# Substitutions in a minibinder against a Dyadobacter DUF4440 protein

The starting design is a 65-residue, three-helix minibinder that lays its first helix across the strands and loops of a DUF4440 domain-containing protein from Dyadobacter. All structures and effects on binding described here come from computer modelling, not from measurement.

Target sequence: MKQLMTIFLLAIATTAFAQNNPPQPIDGTDCSNLFFKALLEEDANAISGLISNDFTVTNFNGSTIDARALQQAVTQGYIIVDSGMLTGTRTRTYGDVAIVQGIWNVSARIQNNGFNGDVAYTSVCMRSGGNWRVVTVQLTPAQ

Starting binder sequence: SPEAFIAFFLSLAVGSNPDEPEEILEEKISYIVENSSDESVERFIEAVDSERVREILKRFLEEKR

A model of the two together, with the target as the first chain:
Amino acid sequence: MKQLMTIFLLAIATTAFAQNNPPQPIDGTDCSNLFFKALLEEDANAISGLISNDFTVTNFNGSTIDARALQQAVTQGYIIVDSGMLTGTRTRTYGDVAIVQGIWNVSARIQNNGFNGDVAYTSVCMRSGGNWRVVTVQLTPAQ
Amino acid sequence: SPEAFIAFFLSLAVGSNPDEPEEILEEKISYIVENSSDESVERFIEAVDSERVREILKRFLEEKR
């Protein structure tokens, strides 16, 4: 009796949450939006599924961080995004490549240091094998 | 390396908030200069729009050597 009720509840729970599997981007815009959402939610697993193996993020001064460094930073809490709204998002699509640009209005903590600002972003997303991935992101302070 | 990652985002923070109190900017810039190559700091100096931030970067880079 107890075991049957547990199995029934687990079956209901699993069917109820089957739709909450890791995000599957429907296009390049969605891929970029989900990447920033995964940063906000500190979801390292979602980030792993959204970026390419050769992913980079580049700063306005030419500094670059790779996929491994980003995933470690999220997992270890070196950056915590408290809020992050995307505005002015525009996408240009060239076959299996999408260039997604906009403004990331972000409030974050970098260890003991606060960061609040508008950041212009350019995400390059690529569809390969039917899956959209973010290949690179460029970040630049906005006016 | 955690230091490089932190310096990466502190650079973005300084560039986005150039009008913060000088003491706050200097604390962030000190970390950036100590944890970045001189070439990387020189690129930051070239890239930043704020003359205020550029002057602080130059001062800390000179002091480092």

On the binder's first helix, Pro2 and Phe5 meet target Tyr78, with Phe5 also covering Ile65, Ala73 and Ile79. Binder Ile6, Phe9 and Leu10 lie around target Ile110, Gln111 and Asn113. Binder Phe8 rests on the strands around target Asn59 and Ile65, while Leu12 and Ala13 meet target Phe115. Beyond this helix, binder Asn17 and Lys28 hydrogen-bond to the target backbone, and Phe44 and Ala47 of the third helix lean against target Phe60.

Each candidate is built from and compared with the template, the leading design at that point. All substitutions are in the binder.

(1) With L10E, the modelled interface deteriorates sharply. Leu10, on the first helix, lies against target Asn113, whereas Glu10 hydrogen-bonds to target Asn61 and Ser63 in a different pose. A charge on this largely nonpolar face probably disfavors the original arrangement, and the new bonds do not compensate.

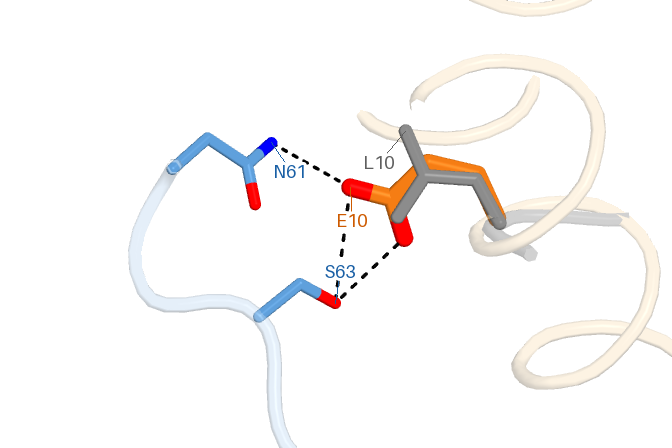
L10E with target Asn61 and Ser63, the old binder laid onto the new pose, showing the old side chain in gray, the new in orange and target residues in blue. The close-ups each come from a single predicted structure, whose polar contacts are dashed; only those that persist from model to model count as bonds in the text.

(2) Pairing P2I with L12V makes the modelled interface deteriorate severely. In the template, Pro2 meets target Tyr78, and Leu12 sits among target Phe115, Val119, Leu139, Thr140 and Pro141. The candidate cannot be placed reliably. Valine may be too short for that hydrophobic patch, though its effect is not separable from that of P2I.

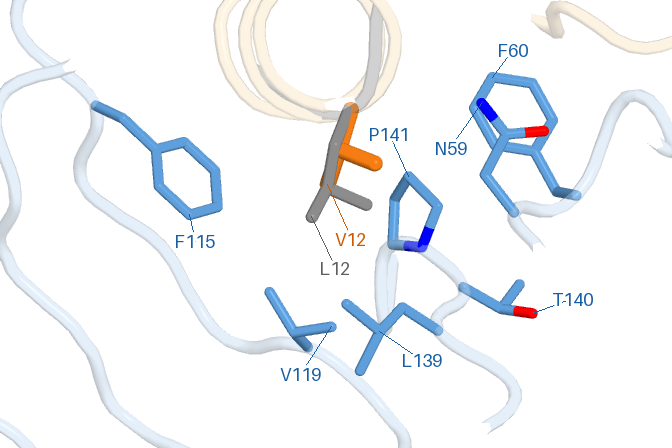
L12V with target Phe115, Val119, Leu139 and Pro141.

(3) S16Q causes the modelled interface to deteriorate. Ser16, late in the first helix, only grazes the target. Gln16 reaches target Phe115, Gly117 and Pro141 and hydrogen-bonds to the Asp118 backbone, but binder Lys28 loses its bond to target Gly114. Accommodating the longer side chain may disturb the neighboring fit.

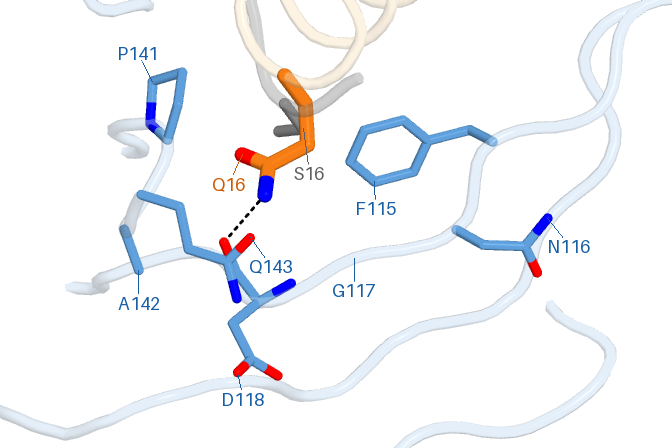
S16Q with target Phe115, Gly117, Asp118 and Pro141.

(4) For F8K, the deterioration of the modelled interface is large. Phe8 covers target Val57, Thr58, Asn59, Ser63, Thr64 and Ile65, and its backbone bonds to Asn59. With lysine, no dependable pose emerges, plausibly because a flexible, charged chain replaces a broad, flat ring poorly.

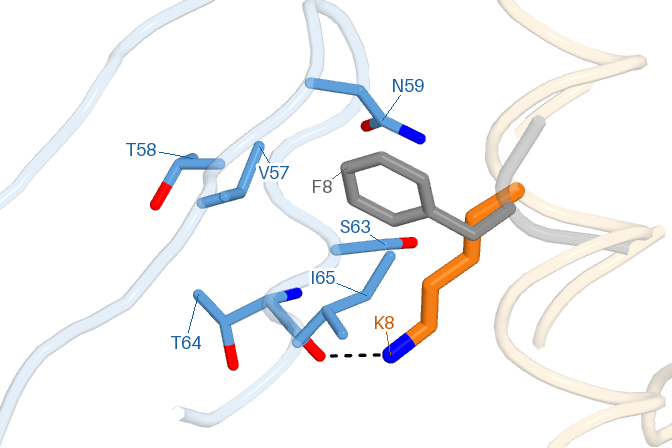
F8K with target Val57, Asn59, Ser63 and Ile65.

(5) S16Q returns together with D49Q, and the modelled interface deteriorates. Gln16 bonds to the backbone of target Asp118 and Ala142. In a binder loop, Gln49 hydrogen-bonds to target Gln143, which Asp49 only brushes. These extra bonds do not offset the apparent cost of S16Q.

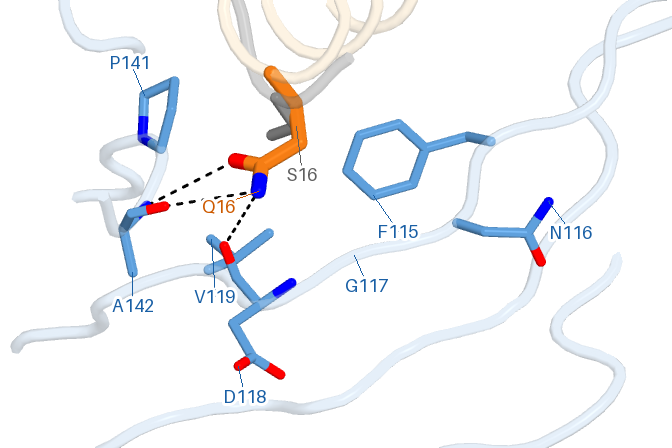
S16Q with target Phe115, Asp118, Pro141 and Ala142.

(6) With E27K, the modelled interface improves. Glu27, on the second helix, has no persistent target contact, and Lys27 only skims target Asn112 and Asn113. Elsewhere, binder Phe9 gains target Leu139 and binder Ala47 gains target Asn61. The charge reversal may suit the mildly acidic folded region of the target, but direct contacts explain little. This candidate becomes the template.

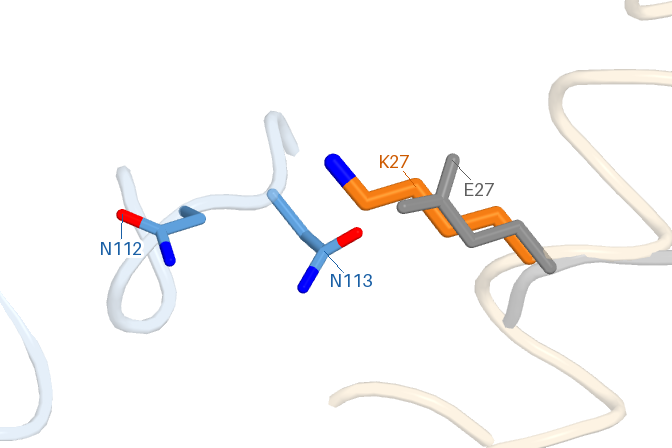
E27K with target Asn112 and Asn113.

(7) The modelled interface deteriorates when S40N and A47G are combined on the third helix. Asn40, like the serine, stays at the fringe near target Ser63. Gly47 gives up the alanine's contacts with target Phe60 and Asn61, although binder Arg43 now meets Asn61. Losing a methyl group that both covers the target and favors helix is a likely, but not isolated, cause.

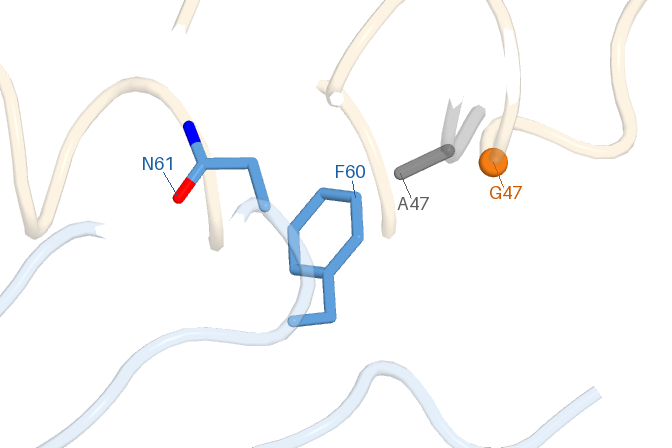
A47G with target Phe60 and Asn61.

(8) A13G with D49N brings a steep deterioration of the modelled interface. Ala13 rests against target Phe115, while Asp49 is marginal to target Gln143. The pose becomes uncertain. Glycine is the likelier cause, since it removes a contact and can loosen the main binding helix.

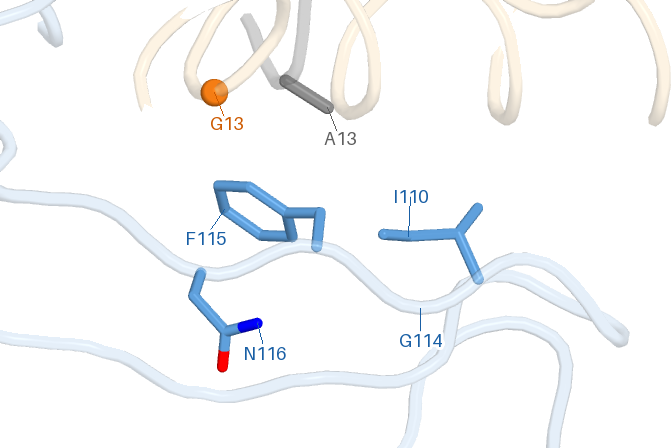
A13G with target Ile110, Gly114, Phe115 and Asn116.

(9) Under I6T and S11A, both on the first helix, the modelled interface deteriorates. Thr6 keeps target Ile110 and turns its nonpolar contact with Gln111 into a hydrogen bond. Position 11 remains peripheral. Binder Phe5, Leu10 and Lys28 lose target Leu70, Ile110 and Asn113, respectively, suggesting that the smaller, polar threonine may support the surrounding packing less well.

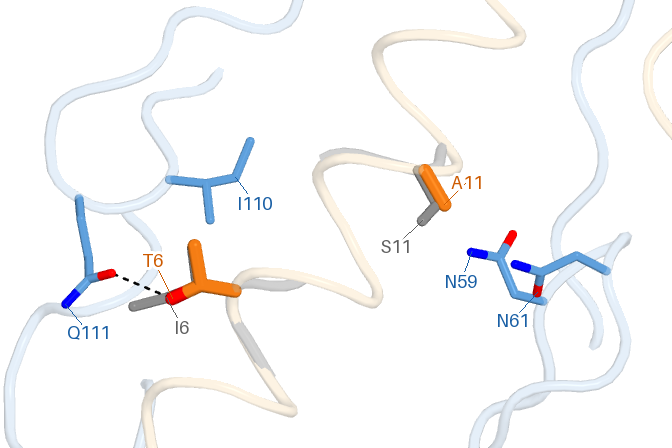
I6T and S11A with target Asn59, Asn61, Ile110 and Gln111.

(10) Introducing I6S and K27H makes the modelled interface deteriorate greatly, leaving no trustworthy pose. Serine removes most of the nonpolar bulk that Ile6 presents to target Ile110 and Gln111, and histidine largely removes the charge at position 27. Either loss could contribute.

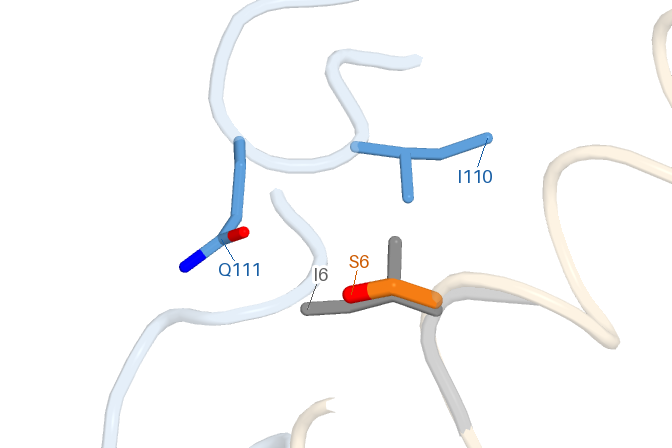
I6S with target Ile110 and Gln111, the variant laid onto the earlier design's pose.

(11) L12M accompanies K27H, and the modelled interface deteriorates heavily. Met12 keeps the leucine's target partners and adds Thr140, while His27 just skims target Asn113. However, binder Phe5, Phe9 and Leu10 lose target Leu70, Leu139 and Ile110, respectively. Methionine may seat the helix differently, but K27H could equally be responsible.

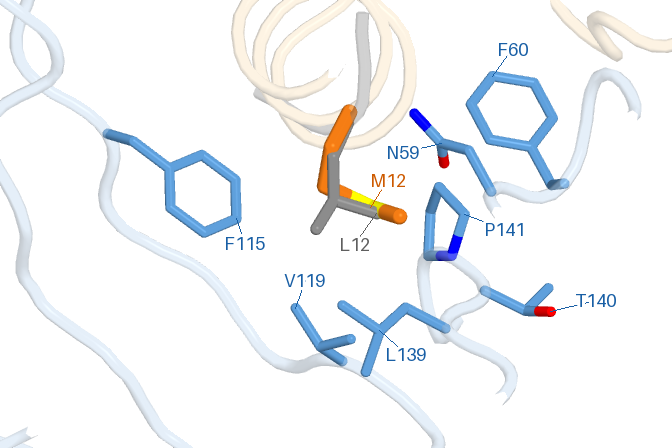
L12M with target Phe115, Val119, Leu139, Thr140 and Pro141.

(12) F5L together with D49N improves the modelled interface. Leu5 retains target Ile65 and Tyr78 but trades Leu70, Ala73 and Ile79 for Ala69 and Gln72 on the target helix. Binder Phe9 gains target Ile65 and Ala73, and binder Ile6 gains Tyr78, while a few other contacts lapse. The smaller leucine may let its neighbors settle, although Asn49, still marginal to target Gln143, could help by removing a negative charge. Both substitutions enter the template.

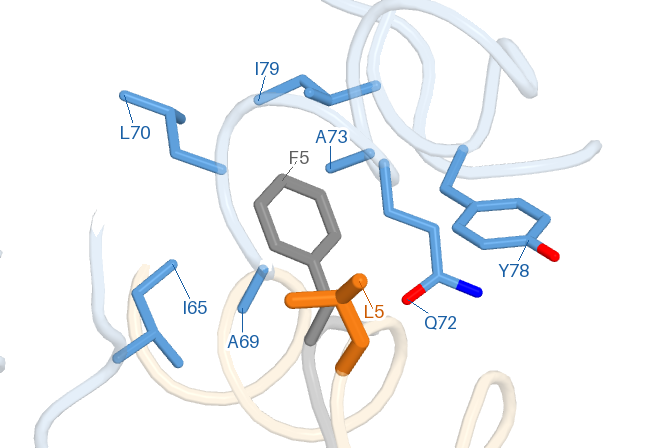
F5L with target Ile65, Ala69, Gln72, Ala73 and Tyr78.

(13) A major deterioration of the modelled interface follows F9Y with E20L. Phe9 sits among target Ile65, Ala73, Ile79 and Ile110, whereas Glu20, in a binder loop, hardly reaches target Gly114. The candidate has no well-defined placement. A tyrosine hydroxyl would probably be costly to bury among these nonpolar side chains.

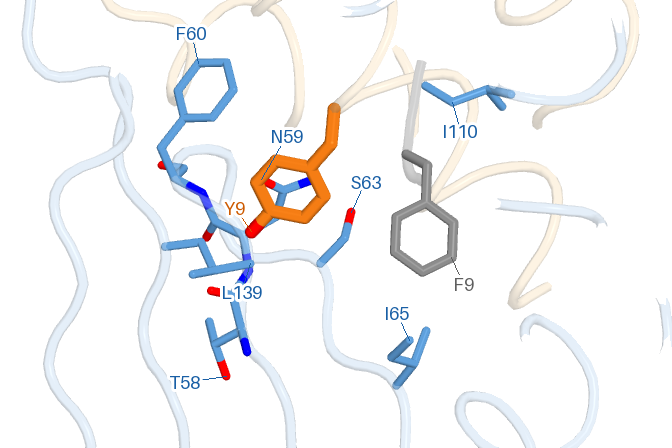
F9Y with target Asn59, Ile65, Ile110 and Leu139, the variant laid onto the earlier design's pose.

(14) F8L alone makes the modelled interface deteriorate sharply. Leu8 preserves the backbone bond to target Asn59 and most of the ring's partners, but no longer reaches Val57. Nearby contacts shift, with binder Leu5 losing target Gln72 and Tyr78, and binder Phe9 losing Ile65. Taken with F8K, this suggests that the site needs the ring's size and shape as well as its hydrophobicity.

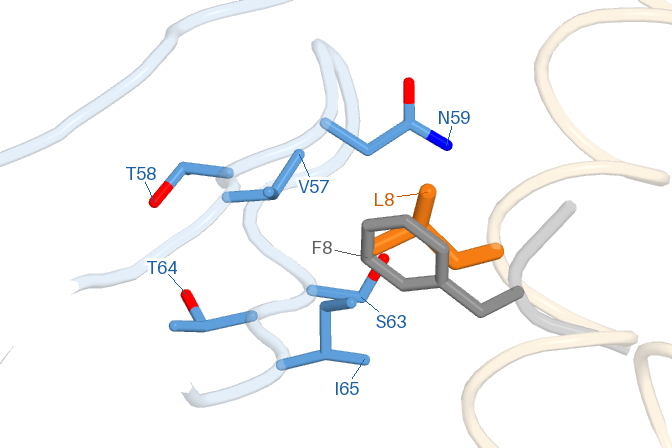
F8L with target Val57, Asn59, Ser63 and Ile65.

(15) With N17S, in the loop after the first helix, the modelled interface deteriorates. Ser17 hydrogen-bonds to the backbone of target Asn116, which Asn17 only brushes in this template. Target Phe115 gains binder Ser16 but loses binder Leu12, so a peripheral bond may come at the expense of more valuable hydrophobic packing.

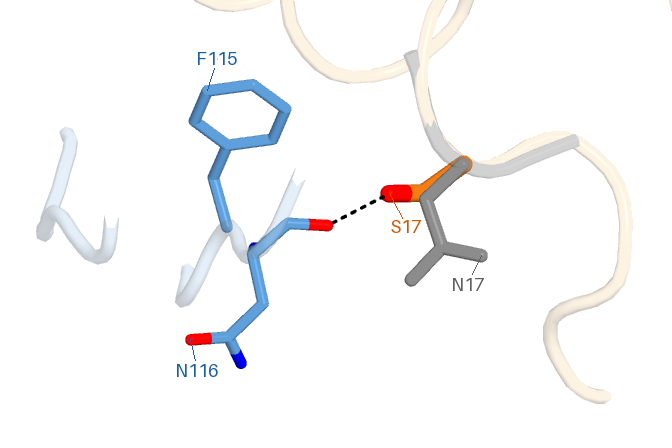
N17S with target Phe115 and Asn116.

(16) The modelled interface deteriorates markedly under P2L and S16R. Leu2 keeps the contact with target Tyr78. Arg16 behaves much like glutamine, meeting target Phe115, Gly117 and Pro141 and bonding to the Asp118 and Ala142 backbone. Binder Leu5 and Ile6 both lose Tyr78. A long residue at position 16 may shift the helix, though P2L could also contribute.

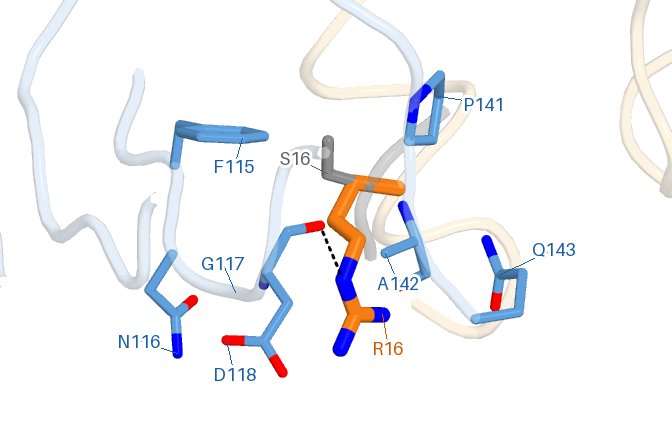
S16R with target Phe115, Gly117, Asp118, Pro141 and Ala142.

(17) Combining F9Y with K28S causes a severe deterioration of the modelled interface, and the binder's position is unresolved. Lys28, on the second helix, lies along target Asn113 and bonds to the Gly114 backbone, a span serine is unlikely to match. The similar result in candidate 13 points toward Tyr9, although neither candidate tests it alone.

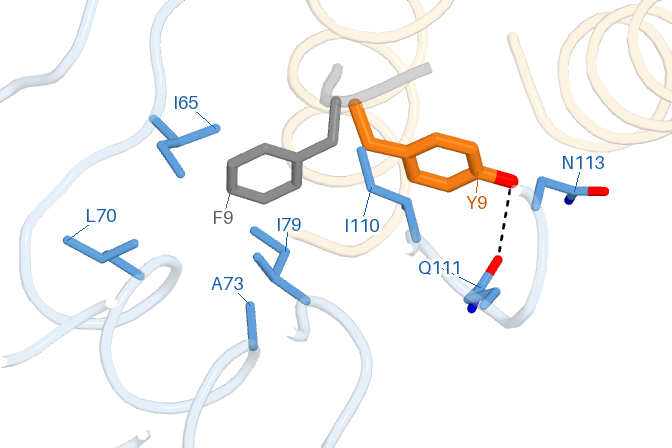
F9Y with target Ile65, Ala73, Ile79 and Ile110.

(18) P2K and S40T are introduced together, and the modelled interface improves. Lys2 lies against target Tyr78 as the proline does, and Thr40 remains at the edge of target Asn61 and Ser63. The essentially unchanged contacts do not explain the gain, though added positive charge may help. The template takes both substitutions.

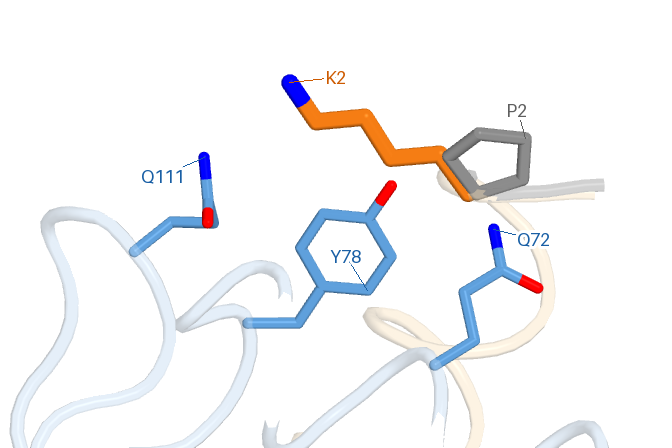
P2K with target Gln72, Tyr78 and Gln111.

(19) With L5E and L10N, the modelled interface deteriorates strongly. Glu5 keeps target Ala69 and Tyr78 but loses Ile65 and Gln72. Asn10 only grazes target Ile110, where leucine engages both Ile110 and Asn113. Binder Ile6, Leu12 and Lys28 each lose a contact too. Two polar replacements probably erode the hydrophobic face of the first helix.

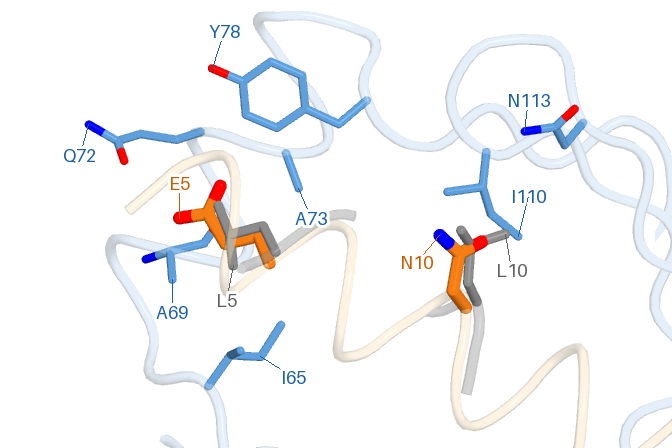
L5E and L10N with target Ile65, Ala69, Tyr78, Ile110 and Asn113.

The best design overall is candidate 18, which carries P2K, F5L, E27K, S40T and D49N. Its modelled interface is greatly improved over the start and is predicted with confidence.

Final binder sequence: SKEALIAFFLSLAVGSNPDEPEEILEKKISYIVENSSDETVERFIEAVNSERVREILKRFLEEKR

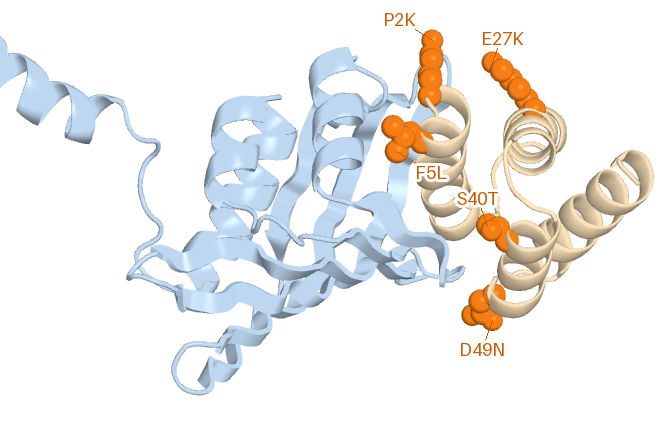
The final complex, with the target in pale blue, the binder in pale orange and the side chains that differ from the start as orange spheres.

The predictions favor a continuous hydrophobic face on the binder's first helix. Position 8 prefers phenylalanine over the target strands around Val57, Asn59 and Ile65, where neither lysine nor leucine substitutes for it. Phe9 appears to suit the nonpolar site formed by target Ile65, Ala73, Ile79 and Ile110. Leu5 fits beside the target helix and Tyr78, with Ile6 and Leu10 covering the region around target Gln111, Ile110 and Asn113. Leu12 and Ala13 serve the patch centered on target Phe115. Much of this evidence comes from paired substitutions, with the clearest single tests at positions 8 and 10.

Around that face, the favored design keeps a small Ser16, whose backbone bonds to target Gln143, along with Asn17 and a long Lys28 that reaches the backbone of target Gly114. Binder Arg43, Phe44 and Ala47 cover the target loop at Phe60 and Asn61. All three improvements make the binder's edges less negative or more positive, although only E27K is tested alone.

The predictions argue against polar or charged residues in the hydrophobic face, tyrosine at position 9, glycine at helical contact sites and long side chains at position 16. They also discourage trading nonpolar packing for new hydrogen bonds, since candidates that add such bonds repeatedly give a poorer modelled interface.